The target was a ChsH2 rubredoxin-like zinc ribbon domain-containing protein from Nitrososphaerota, possibly a single domain of it.

Target sequence: MNFESELAQGKFFIPECTVCEKIVWPPAEFCNNCMGTVSLKKGDFMGKILEYSVHNEAYFCIVEIENTFRIMAKISEKPHIGQDVKISKCGINNGNYFFQVN

Starting nanobody (VHH) sequence: EVQLVESGGGLVQPGGSLRLSCTASGMFFVYIAMGWYRQAPGNQRELAATIDSFGSTNYADSVKGRFTISRDKNTVYLQMNSLKPEDTAVYYCHLAPFSRSFKDVDYWGQGTQVTVSS

A model of the two together, with the target as the first chain:
Amino acid sequence: MNFESELAQGKFFIPECTVCEKIVWPPAEFCNNCMGTVSLKKGDFMGKILEYSVHNEAYFCIVEIENTFRIMAKISEKPHIGQDVKISKCGINNGNYFFQVN
Amino acid sequence: EVQLVESGGGLVQPGGSLRLSCTASGMFFVYIAMGWYRQAPGNQRELAATIDSFGSTNYADSVKGRFTISRDKNTVYLQMNSLKPEDTAVYYCHLAPFSRSFKDVDYWGQGTQVTVSS
Repeated sequence: MNFESELAQGKFFIPECTVCEKIVWPPAEFCNNCMGTVSLKKGDFMGKILEYSVHNEAYFCIVEIENTFRIMAKISEKPHIGQDVKISKCGINNGNYFFQVN
Repeated sequence: EVQLVESGGGLVQPGGSLRLSCTASGMFFVYIAMGWYRQAPGNQRELAATIDSFGSTNYADSVKGRFTISRDKNTVYLQMNSLKPEDTAVYYCHLAPFSRSFKDVDYWGQGTQVTVSS
């Protein structure tokens, strides 16, 4: 299962252990808790903004996904801390992950 | 502590090219952007080029079309083509960390001199 291949196509799937069902972040083939295999989970994942910052009139935020792991994402309108968001766009630009939320 | 190490400056004739590089060391933080600012004698430091953590670039009008910024992990590069005497400056690597707290500040390199002269 290849997280980066799906992300490059704009698909955000969360790596989850098939044995203990823990989310595995950063993405890996094997769970560091129980050594089970990891598969990609489809879903409509919930995010919460923990912090935000402004650079060149763009808003960047730290988003906690499923109360488990954190990503940095762009958001088009000024956010507030605690705001619920969902990933609206994702991909890989020049070898780097990008995320947008709304 | 974050440290920025620049290289690639020097003396070049008008129309020539230089490639600057800057490697960030110092671990375990999220950054918004890296880039290059420049300062000619008697002037204020000004933006030359930036690239954000998602690959979006921004260039000063004076260098657009001639300079290209790129990134590979924690190293940022500035390809400077068709150099003009007005590009003569000290070029500073810059890193903007993600932070709203008082303990994080922007980081700057020591600077590398670029001189365009016949």

The site lay mostly on strands, taking in target residues L50 to H55, F60 to I62, R70 to K74, N93, N96 and F98, with N56, N94 and G95 in loops. Numbering is sequential along each chain and follows no antibody scheme. All structures and outcomes were computed, with binding judged from modelled complexes and never measured. Each round was compared with the baseline, the best design up to that point.

## Round 1: R100F

R100F underperformed the starting design in silico. Binder R100, in CDR3, had only grazed target E51. The swap traded a positive charge for an aromatic ring, but the variant could not be placed reliably on the target, so the cause stayed unclear.

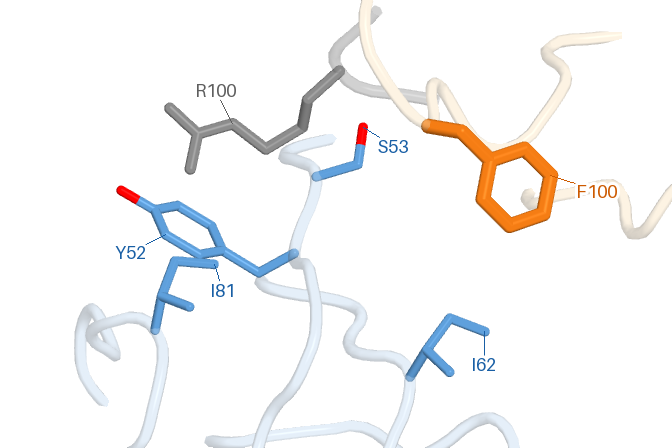
R100F near target Y52, S53 and I62, with the old side chain gray, the new one orange and target residues blue. Throughout, dashed lines are the polar contacts of just the one model drawn; the description keeps to bonds found in a majority of the models.

## Round 2: V30G+R100G

V30G+R100G was expected to be a weaker binder than the baseline. In CDR1, binder V30 had rested against target M72. The glycines removed that side chain and the arginine, and may have loosened both loops, though no dependable pose emerged to show it.

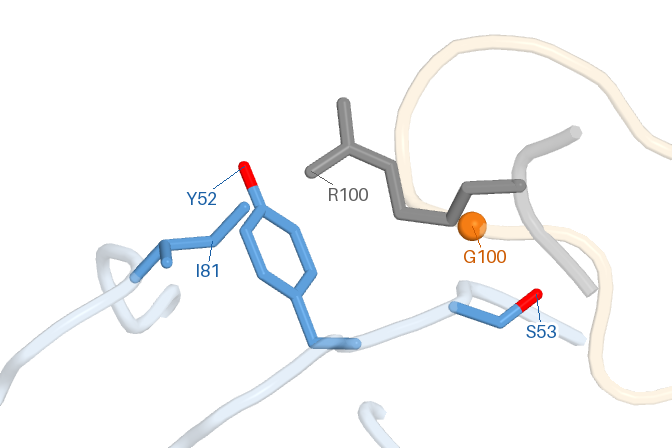
R100G beside target Y52, S53 and I81.

## Round 3: G55D+S56N+F98Y

In silico, G55D+S56N+F98Y underperformed. Binder F98 in CDR3 had nestled among target E51 to S53, F60 to I62 and M72, while G55 and S56 in CDR2 only brushed target N94 and K74, respectively. A hydroxyl may have suited the largely nonpolar patch poorly, but the pose was uncertain and no swap was isolated.

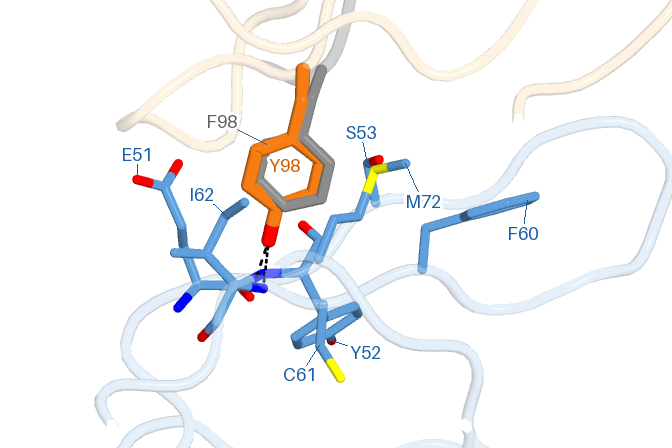
Binder F98Y among target Y52, F60, I62 and M72.

## Round 4: F54V

The single swap F54V gave what was expected to be a weaker binder. In CDR2, F54 had lain against target F60, M72, A73, K74 and F98, with a backbone hydrogen bond to target N93. Valine's short, branched shape may have fitted badly, although its contacts could not be established.

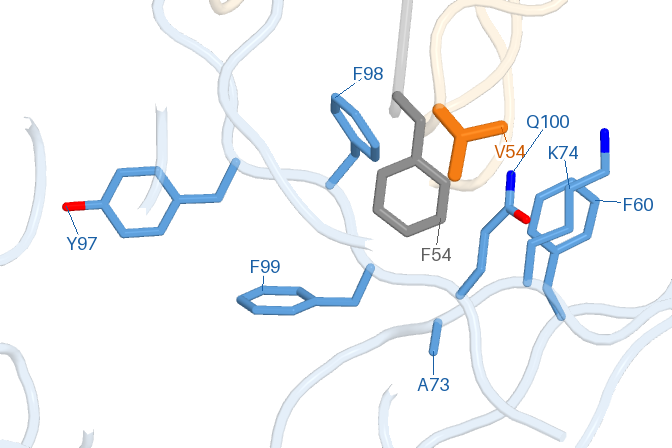
F54V with target F60, A73, K74 and F98.

## Round 5: S53Y+F54E

S53Y+F54E underperformed the baseline in silico. Binder S53 had made only glancing contact with target F60, M72 and N96. The swaps added bulk there and put an acid where binder F54 had met mostly nonpolar surface. Either could have been costly, and the complex was too uncertain to say.

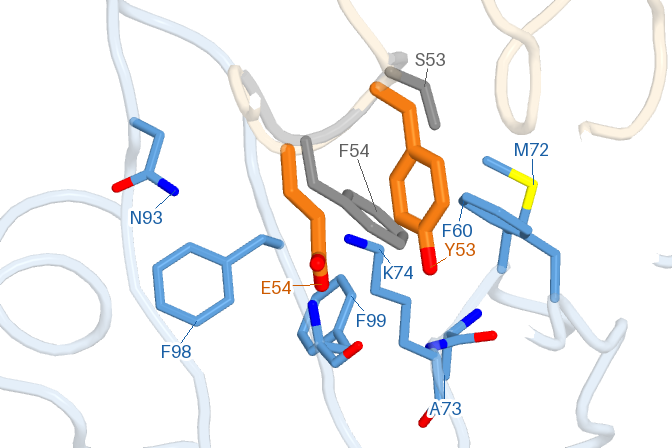
S53Y+F54E laid onto the baseline pose, near target F60, M72, K74 and N93.

## Round 6: V30M+S56Q+R100Y

Weaker binding was expected of V30M+S56Q+R100Y. It lengthened the binder side chains next to target M72 and K74 and removed the positive charge near target E51. Without a trustworthy pose, contacts did not explain the result.

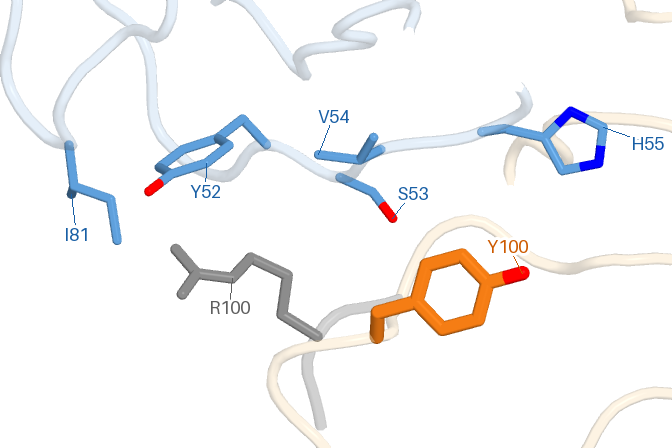
R100Y alongside target Y52, S53, V54 and H55.

## Round 7: A33D

A33D underperformed in silico. The small CDR1 alanine had lightly touched target H55. A carboxylate is costly to shield from water, which may have mattered here, but the variant had no well-defined placement.

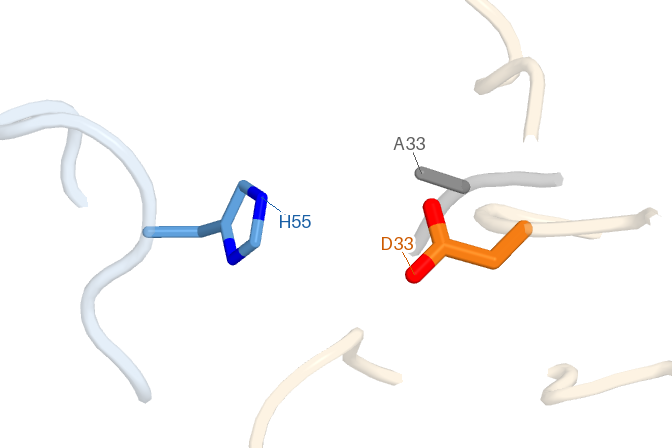
A33D next to target H55.

## Round 8: F54Y+N58Y+R100I

F54Y+N58Y+R100I was expected to bind more weakly than the baseline. It added a hydroxyl to the CDR2 ring facing target F60 and M72, and replaced binder N58 and R100, which had skimmed target N56 and E51, respectively. The new contacts were unresolved, and no single swap could be blamed.

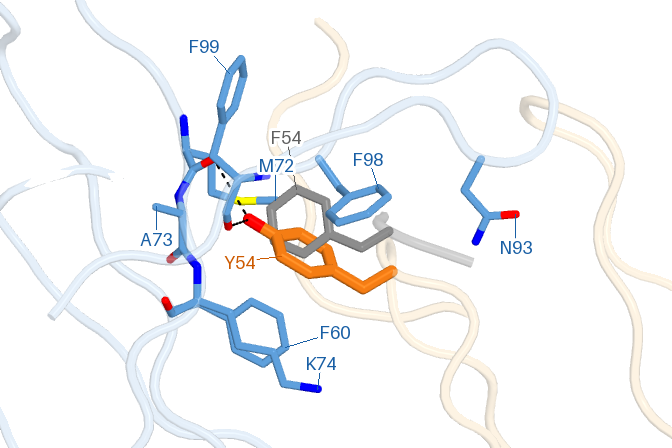
F54Y among target F60, M72, K74 and F98.

## Round 9: D52W+R100Y

The pair D52W+R100Y underperformed in silico. Binder D52 in CDR2 had leaned on target F60 and formed a salt bridge with target K74. Tryptophan is much larger and cannot make that bridge, but the pose was unreliable and R100Y may also have contributed.

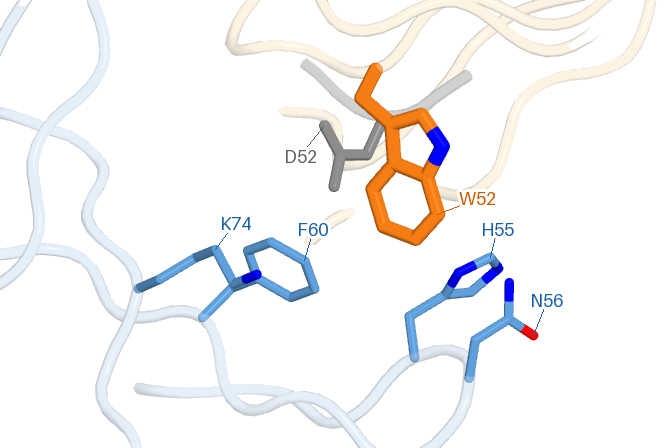
D52W near target H55, N56, F60 and K74.

## Round 10: D52Y+S53H

With D52Y+S53H, the nanobody was expected to be a weaker binder. Rings replaced neighboring small polar residues in CDR2, including the acid paired with target K74. Crowding near target F60 was plausible, though no credible pose supported it.

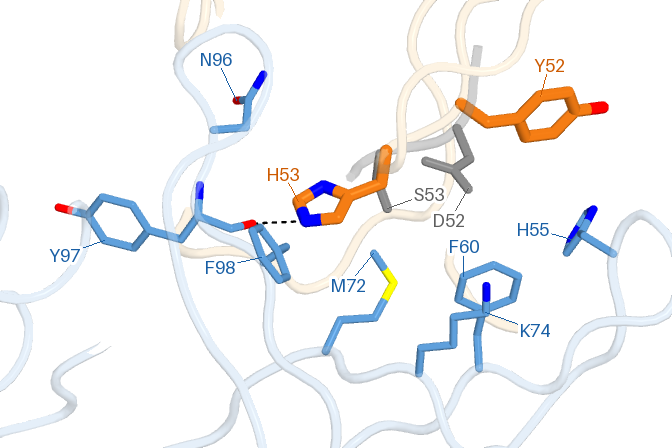
Binder D52Y+S53H with target H55, F60, M72 and K74.

## Round 11: Y31R+F54M+S99D

Y31R+F54M+S99D underperformed the baseline in silico. Binder Y31 in CDR1 had just reached target M72, and binder S99 in CDR3 had just reached target S53. Both became charged, while the ring at binder position 54 became a flexible chain. An uncertain complex left their effects unseparated.

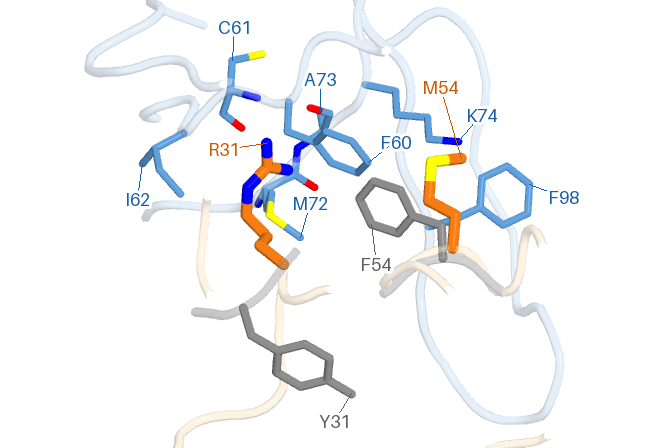
Y31R and F54M laid onto the baseline pose, near target F60, I62, M72 and K74.

## Round 12: I32W+N58H+F98Q

I32W+N58H+F98Q was expected to be a weaker binder, so the starting design remained the baseline. Binder I32 in CDR1 had sat against target H55 and F60, and binder N58 had lain at the edge of target N56. Tryptophan may have been too large, or glutamine too polar for the patch that binder F98 had covered, but neither could be placed with confidence.

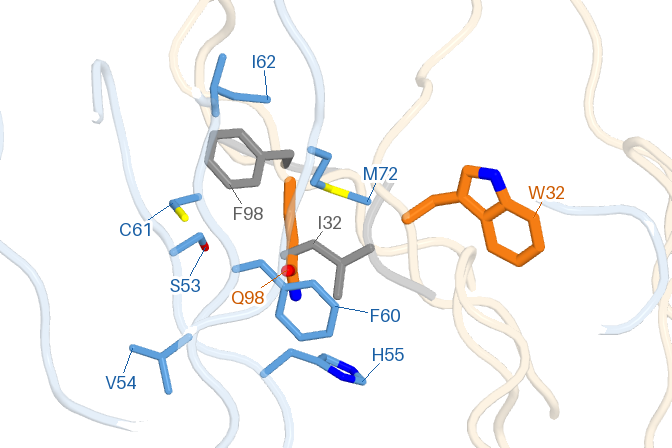
Binder I32W and F98Q laid onto the baseline pose, near target H55, F60, I62 and M72.

## Round 13: F54M

F54M alone outperformed the starting design in silico and became the baseline. Methionine kept the contacts with target F60, M72, A73, K74 and F98. The backbone hydrogen bond to target N93 disappeared, while binder S99 gained one to target S53. A flexible side chain may have let the loops settle differently. The result also suggested that Y31R, S99D or both had caused the setback in round 11.

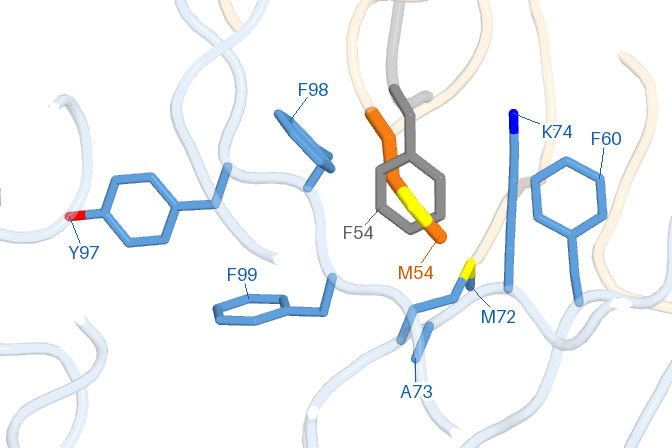
F54M among target F60, M72, A73, K74 and F98.

## Round 14: Y31I+M54F+P97V

Y31I+M54F+P97V was expected to be a far stronger binder and was carried forward. The restored F54 regained its backbone hydrogen bond to target N93. Binder I31 only grazed target M72, as tyrosine had, and CDR3 position 97 made no steady contact before or after.

Elsewhere, binder F29 came to rest on target I62 and R70, and binder N58 on target N56. Hydrogen bonds from binder G55 to target N94 and from binder R71 to target N96 were lost, as was binder F98's contact with target E51. Because M54F merely undid the previous improvement, the gain pointed to Y31I, P97V or both, perhaps through a change in loop shape.

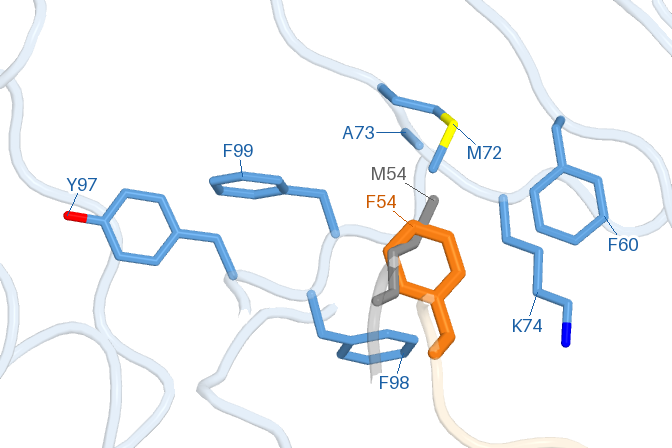
M54F with target F60, M72, A73, K74 and F98.

## Round 15: D52N

D52N underperformed the new baseline in silico. Asparagine still touched target F60 but lost the salt bridge to target K74. Nearby, binder F54 lost its contact with target M72 and its backbone hydrogen bond to target N93. Since the swap hardly changed size, the charge probably helped position CDR2 in this design.

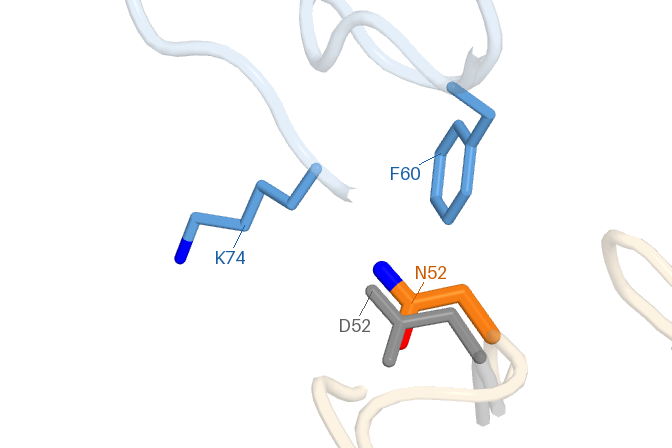
D52N beside target F60 and K74.

## Round 16: F54S+A96F

In silico, F54S+A96F outperformed the baseline and replaced it. Serine gave up the ring's contacts with target F60, M72 and A73, but stayed against target K74 and F98, kept the backbone hydrogen bond to target N93 and added a hydrogen bond to K74. In CDR3, F96 reached target H55, whereas alanine had made no steady contact.

Binder S53 gained a backbone hydrogen bond to target N93. In the framework, R71 settled against target N94 and K73 formed a backbone-to-backbone hydrogen bond with it. Binder D52 lost its salt bridge, and binder N58 its contact with target N56. The new aromatic contact and closer engagement around target N94 may have outweighed those losses, but neither swap was tested alone.

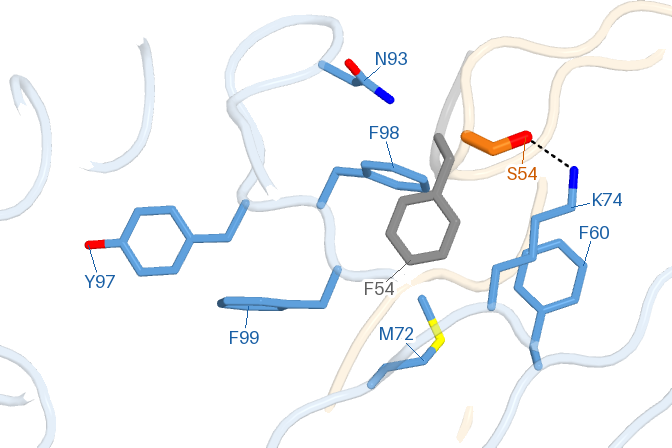
F54S near target F60, M72, K74, N93 and F98.

## Round 17: T50I+F98W

T50I+F98W was expected to be a weaker binder. In CDR2, isoleucine kept threonine's contact with target H55 but lost its hydrogen bond to target N56. Binder W98 gained target E51 and retained Y52, S53, I62 and M72, while losing F60 and C61, suggesting that the larger ring sat differently. Binder S53's backbone bond to target N93 and binder F102's contact with target E51 also went. Either swap could have been responsible.

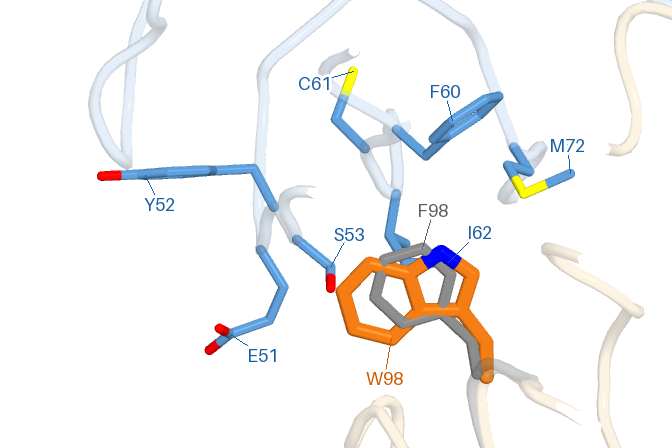
Binder F98W among target E51, Y52, F60, I62 and M72.

## Round 18: T50M+F102N

T50M+F102N underperformed by a wide margin in silico. Methionine likewise touched target H55 without bonding to target N56. In CDR3, F102 had covered target E51, I62 and R70, whereas asparagine packed only against I62 and hydrogen-bonded to R70. Binder S53 again lost its bond to target N93. The new polar contact apparently did not make up for the combined losses.

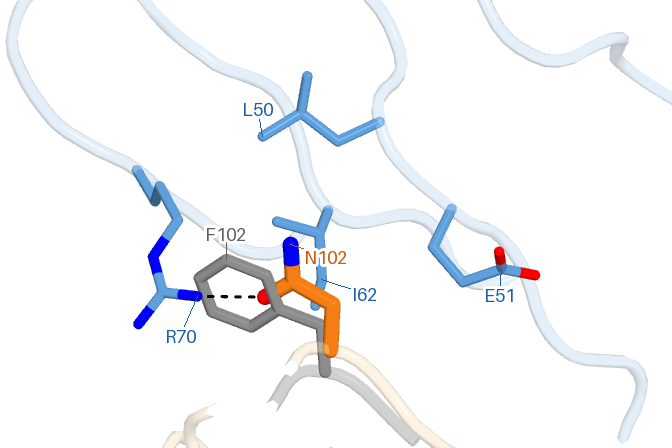
F102N with target L50, E51, I62 and R70.

## Round 19: F98L

A far weaker binder was expected from F98L. Leucine retained target I62 and M72 but lost target Y52, S53, F60 and C61. Binder F29 also came away from target R70 and I71, and binder S53 lost its bond to target N93. This isolated swap suggested that hydrophobicity was not enough without the ring's reach and flat face.

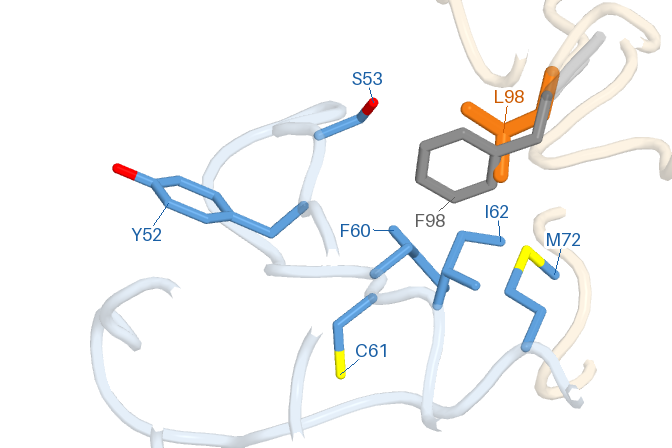
Binder F98L among target Y52, S53, F60, C61, I62 and M72.

## The resulting design

The best design overall came from round 16 and carried Y31I+F54S+A96F+P97V relative to the start. It far outperformed the starting nanobody in silico, and its interface was predicted with confidence.

Final sequence: EVQLVESGGGLVQPGGSLRLSCTASGMFFVIIAMGWYRQAPGNQRELAATIDSSGSTNYADSVKGRFTISRDKNTVYLQMNSLKPEDTAVYYCHLFVFSRSFKDVDYWGQGTQVTVSS

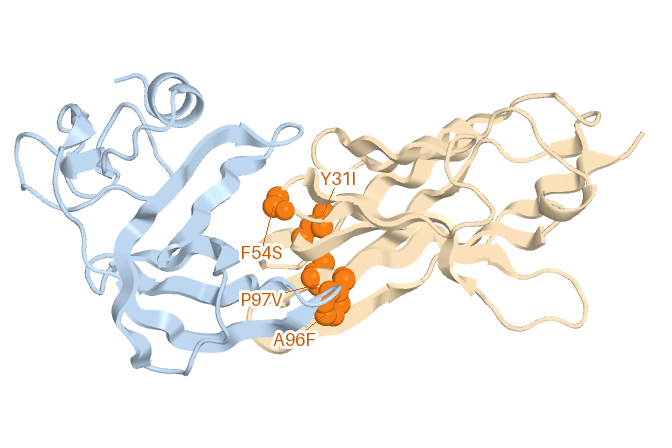
The whole final complex, with the target pale blue, the binder pale orange and side chains that differ from the start as orange spheres.

The predictions favored nonpolar cover over target F60, I62 and M72, centered on phenylalanine at binder position 98 and flanked by binder F29, V30, I32 and F102. At target H55, the favored design placed binder F96, a small A33 and T50, which also hydrogen-bonded to target N56. Binder I31 and V97 were favored as a pair despite little direct contact.

Polar contacts surrounded that core, with binder S53, S54 and K73 bonding to the target stretch from N93 to N96, and binder D104 to target S53. Binder position 54 depended on context: methionine beat phenylalanine, valine did not, and serine served alongside F96. Aspartate remained the preferred residue at binder position 52, although the final model lacked its salt bridge.

The predictions argued most directly against the binder swap F98L, and also against D52N, A33D, F54V and R100F, each tested alone. On the less certain evidence of combined swaps, they disfavored other replacements of binder F98, bulky rings at binder positions 52 and 53, and removal of the T50 hydroxyl or the F102 ring.